A minibinder against threonyl-tRNA synthetase

The target was threonyl-tRNA synthetase from Opitutaceae, possibly a single domain of it, with the sequence: METSFITLHKAKHLLSHVLVVAGARRWPRALLGESGETATGFYADFGLIDPPDEIERGLLAEEMGRVLAGFQIFRDVQLTPREARERFAGQPWKQQQVAVLAELGERIGCYELDGFLDVCDCAIKSPRELRAVHPEKFLLTAAETVLWRDRTATRRLVRITGEIFPAPPPCECCVP

The starting design was a 76-residue minibinder with the sequence: MSLREMLEEARRLAREIREAISRKDEEAAARALSEFKRLLEAAYAGPDESDEGDYYRYEARKLFREVAREEWLFRN

The site ran from a target helix bearing His9, Lys10 and His13, past the acidic Glu37 and Asp121, to a helix bearing Gln96, Ala99, Val100, Glu103 and Leu104, with Arg149 to Arg151 alongside. The binder met it mainly through its third helix, with Tyr55 and Tyr58 at the histidine end, Arg61 and Arg65 in the acidic middle, and Trp72 at the far end. No binding was measured, and all structures and outcomes described here were computed predictions.

Each variant carried two mutations in the binder and was compared with the template, the best design up to that point.

L33M with R69L probably made no difference to binding. Met33 gave up the contact Leu33 had made with target Leu104. Arg69 had hydrogen-bonded to target Gln96 and the backbone of Arg149, whereas Leu69 lay against target Gln96 and Val100. The new nonpolar contact may have offset the lost bonds.

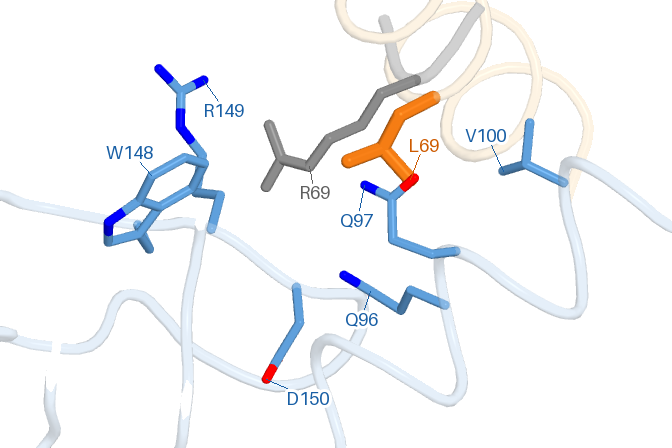
R69L near target Gln96, Val100 and Arg149, with the old side chain gray, the new one orange and target residues blue. The close-ups each come from a single predicted structure, whose polar contacts are dashed; the discussion ignores those that don't recur across predictions.

With A68G and R69M in place, the binder was predicted to match the template. Gly68, like the alanine, only grazed target Val100 and Leu104. Met69 rested on target Gln96 and Val100 as leucine had, again suggesting that the arginine's hydrogen bonds were replaceable.

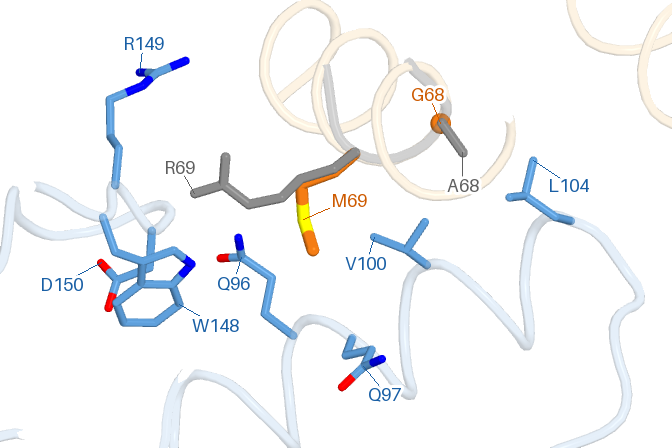
R69M and A68G with target Gln96, Val100 and Leu104.

When R69E and W72R were introduced, predicted binding declined. Glu69 touched target Gln96 and Val100 without the former hydrogen bonds. Trp72 had covered target Gln96, Ala99, Val100 and Arg151, while Arg72 reached only Val100 and Glu103. Binder Lys37 also lost its hydrogen bond to the backbone of target Leu104. Removal of the broad indole ring may have contributed, though neither mutation was isolated.

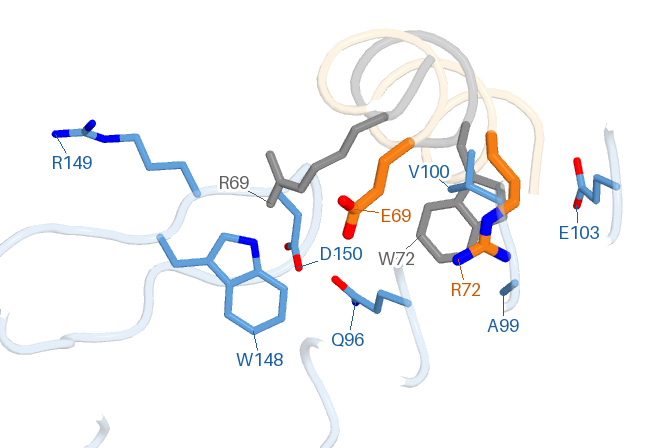
W72R and R69E with target Gln96, Ala99, Val100 and Glu103.

The variant carrying Y58L and R75N was judged inconsequential for predicted binding. Tyr58 had lain against target His9, His13 and Glu37, bonding to the glutamate's backbone, and Leu58 kept only the His13 contact. Asn75 lost the arginine's salt bridge to target Glu103. A new bridge from binder Lys62 to target Glu37 may have compensated.

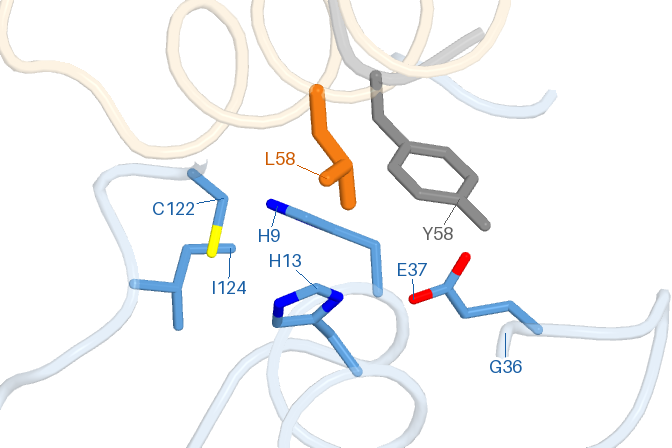
Y58L with target His9, His13 and Glu37.

D54S with K62Q was expected to leave binding much as it was. Position 54 exchanged a salt bridge to target Lys10 for a hydrogen bond to His9, and position 62 went from brushing target Glu37 to brushing Glu34. Binder Asp51 lost its own bridge to target Lys10, suggesting that neither ion pair was indispensable.

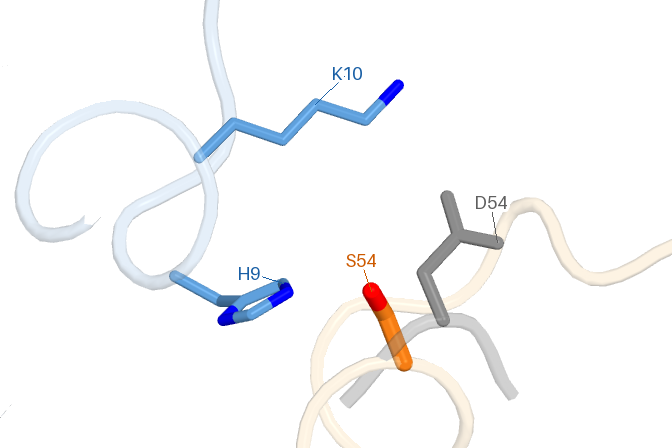
D54S with target His9 and Lys10.

With E41D in the second helix and G46N in the following loop, the modelled binder performed about as well as the template. Neither original residue had held a steady contact. Asp41 came near the like charge of target Glu106 and the binder's Lys37 hydrogen bond disappeared, perhaps balanced by new packing of binder Tyr58 and Arg65 against target Cys122 and Asp121, respectively.

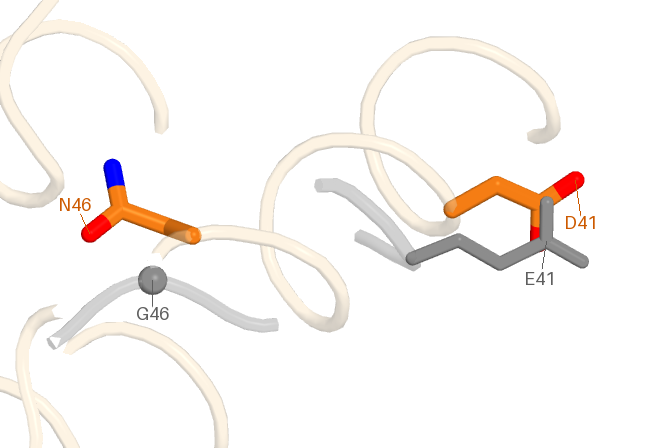
E41D and G46N, with no target residue near enough to be drawn.

On introduction of D51Y and R75H, predicted binding fell sharply. Asp51 and Arg75 had formed salt bridges to target Lys10 and Glu103 from opposite ends of the third helix. The variant could not be placed reliably, so its contacts offered no explanation. Each bridge had been lost before with little effect, which left their joint loss or the bulk of tyrosine as possible causes.

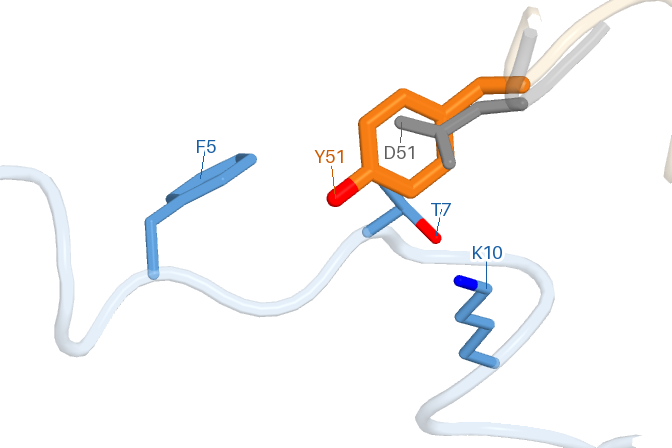
D51Y laid onto the earlier design's pose, with target Phe5, Thr7 and Lys10.

The computed verdict on R61E with K62I was detrimental. Arg61 had lain against target Asp121 in a salt bridge, and Glu61 put a negative charge beside that same carboxylate. Position 62 remained at the fringe of target Glu37. Repulsion was the likeliest cause, apparently outweighing new hydrogen bonds from binder Tyr58 to target His13 and Glu37.

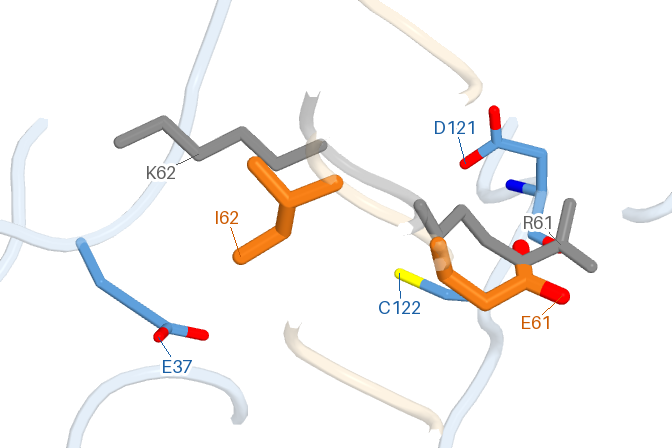
R61E and K62I with target Glu37, Asp121 and Cys122.

D54N with F64Q probably had little effect on binding. Asn54 let go of target Lys10, and Gln64 lost the phenylalanine's nonpolar contact with target Leu104. Binder Lys62 again paired with target Glu37, possibly making up some of the loss.

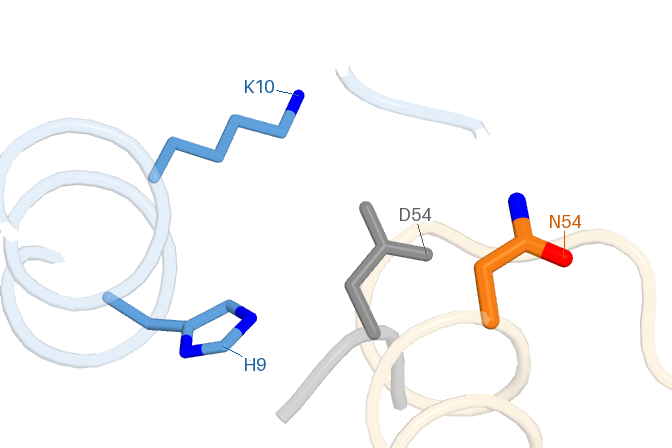
D54N with target His9 and Lys10.

Carrying Y58N and W72L, the binder was predicted to underperform the template. The mutations removed aromatic rings from the target's histidine patch and from the surface around its Val100, and no dependable arrangement of the complex emerged. Smaller side chains may have covered too little of either patch, although leucine had been tolerated at position 58.

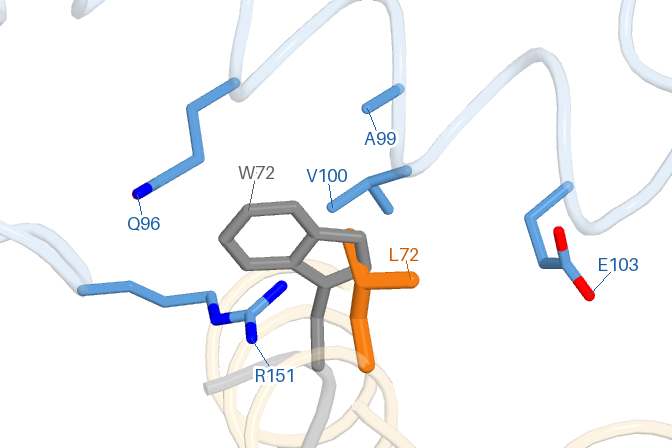
W72L with target Gln96, Ala99, Val100 and Arg151.

When I21L and P47E were introduced, modelled binding held steady. These positions, in the binder's first helix and a loop, made no lasting contact with the target before or after mutation.

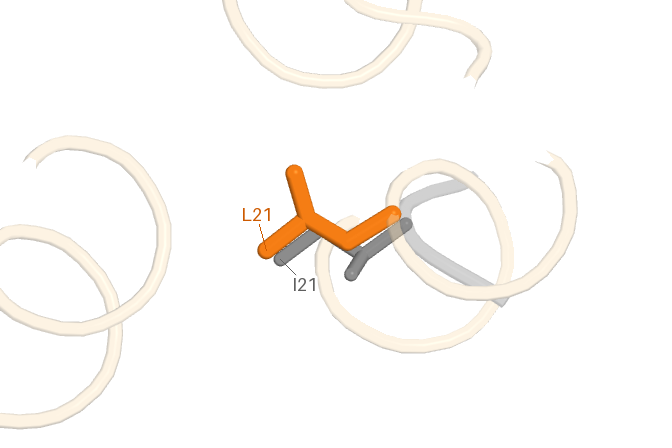
I21L, with no target residue near enough to be drawn.

The W72R and N76Q pair was assessed as inconsequential for predicted binding. Arg72 gave up the tryptophan's broad packing but this time formed a salt bridge with target Glu103. Gln76 stayed against target Arg151 without the backbone hydrogen bond Asn76 had made. The new ion pair, and another between binder Lys62 and target Glu34, may have made up for the ring. The starting design remained the template.

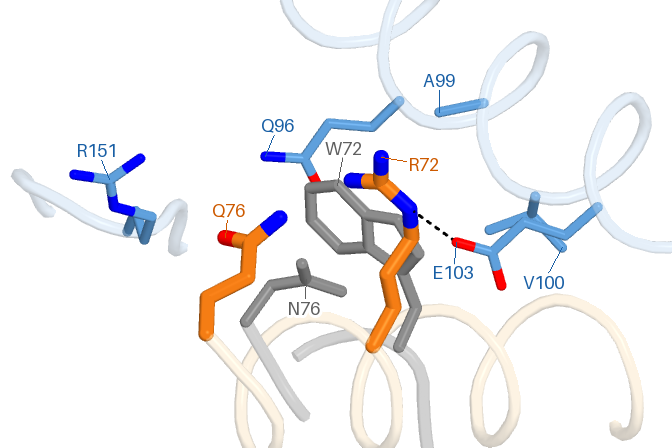
W72R and N76Q with target Val100, Glu103 and Arg151.

R65H with R69E was predicted to improve binding, and this variant became the template. Arg65 had paired with target Asp121, whereas His65 lay against target Leu101 and hydrogen-bonded to Glu106. Glu69 lost the bond to the backbone of target Arg149, but kept one to Gln96 and added contact with Val100. Binder Lys62 also bridged to target Glu37. Both new side chains combined packing with a hydrogen bond, which plausibly suited this partly polar surface. Glu69 had lacked that bond alongside W72R, so its value may have depended on its neighbors.

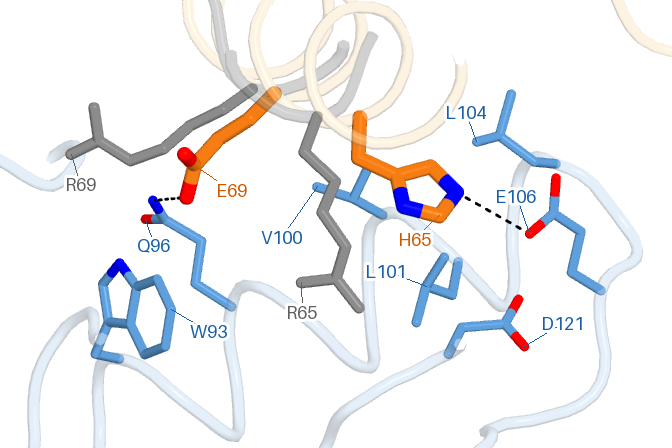
R69E and R65H with target Gln96, Val100, Leu101 and Glu106.

With D51E and W72L in place, the modelled binder fell short of the new template. Glu51 kept the bridge to target Lys10 but lost contact with Ile6 and approached the like charge of Glu129. Leu72 scarcely reached target Val100 and Glu103, vacating the surface tryptophan had covered. Both variants containing W72L had thus fared worse, suggesting that leucine was a poor substitute.

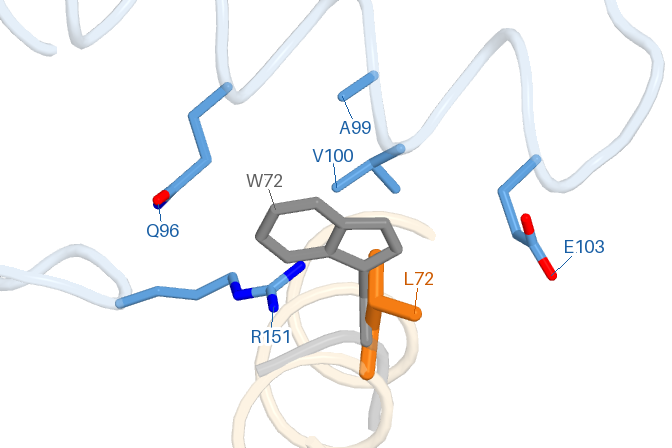
W72L with target Ala99, Val100, Glu103 and Arg151.

When F64L and N76Q were introduced, predicted binding improved, and both were carried forward. Phe64 had rested on target Leu104, while Leu64 only skirted Glu106. At the binder's C terminus, Asn76 had merely touched target Arg151 in this template, and the longer Gln76 added a hydrogen bond to it. That bond was a plausible source of the gain, though a contribution from Leu64 could not be excluded.

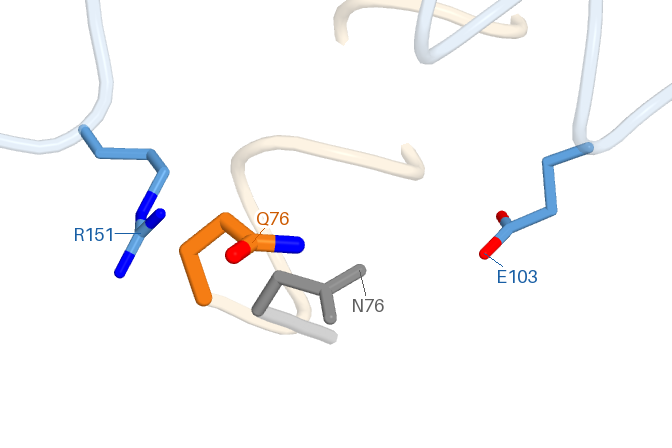
N76Q with target Glu103 and Arg151.

The computed effect of E49T with W72Y was negligible, and the template was kept. Loop position 49 stayed clear of the target. Tyr72 preserved the tryptophan's contacts, reached target Glu103 and hydrogen-bonded to Arg151, suggesting that another large aromatic ring could serve here.

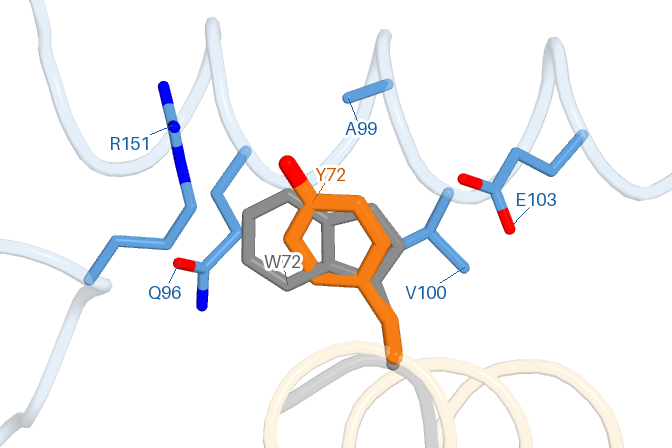
W72Y with target Gln96, Val100, Glu103 and Arg151.

E52R with E69Y was expected to impair binding. Glu52 had touched target Met1, whereas Arg52 lay on target Ile6 and paired with Glu172. Tyr69 retained the contacts with target Gln96 and Val100 and bonded to the backbone of Arg149. However, binder Tyr55 and Tyr56 left target Met1, and binder Trp72 left target Ala99. The added bonds may have come at the expense of surrounding packing.

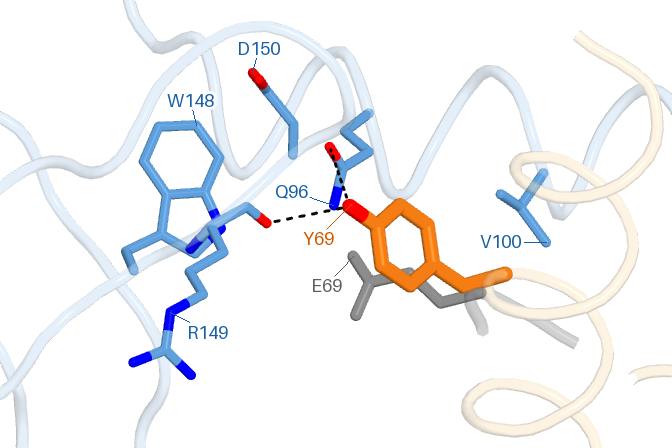
E69Y with target Gln96, Val100 and Arg149.

With L33Y and A68I in place, the binder was predicted to fall far below the template. Leu33 had only grazed target Leu104, while Ala68 sat directly against it. The variant had no reliable placement, so the cause was uncertain, but both mutations added bulk and may have crowded this target helix.

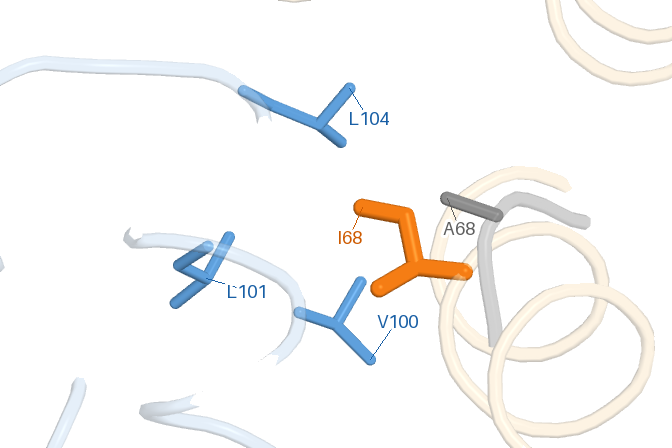
A68I with target Val100, Leu101 and Leu104.

The best design overall combined F64L, R65H, R69E and N76Q. It was predicted to be far better than the start, with a confidently modelled interface, and had the sequence: MSLREMLEEARRLAREIREAISRKDEEAAARALSEFKRLLEAAYAGPDESDEGDYYRYEARKLLHEVAEEEWLFRQ

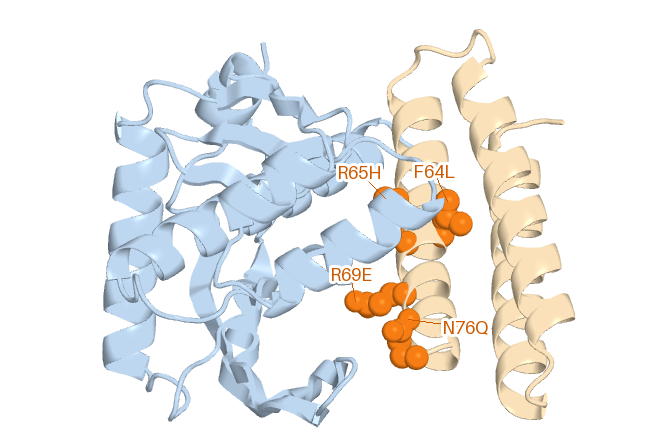
The final complex, with the target pale blue, the binder pale orange and side chains that differ from the start as orange spheres.

The predictions favored a binder that laid one long helix across the site. At one end, binder Asp51 paired with target Lys10, and Tyr55 and Tyr58 covered the surface around target His9. In the middle, the favored arrangement set positive binder residues 61 and 62 against target Asp121 and Glu37. Beyond them it used side chains able both to pack and to hydrogen-bond: His65 at target Leu101 and Glu106, Glu69 at target Gln96 and Val100, and Gln76 at target Arg151. Binder position 72 was most dependably served by a large aromatic residue, tryptophan or tyrosine, and position 68 by a small one, while positions 54 and 64 tolerated change.

Because the mutations came in pairs, the warnings remained inferences. The predictions disfavored a negative charge at binder position 61, leucine at 72, added bulk at 33 and 68 together, arginine at 52 combined with tyrosine at 69, and the joint replacement of the charged residues at 51 and 75 with rings.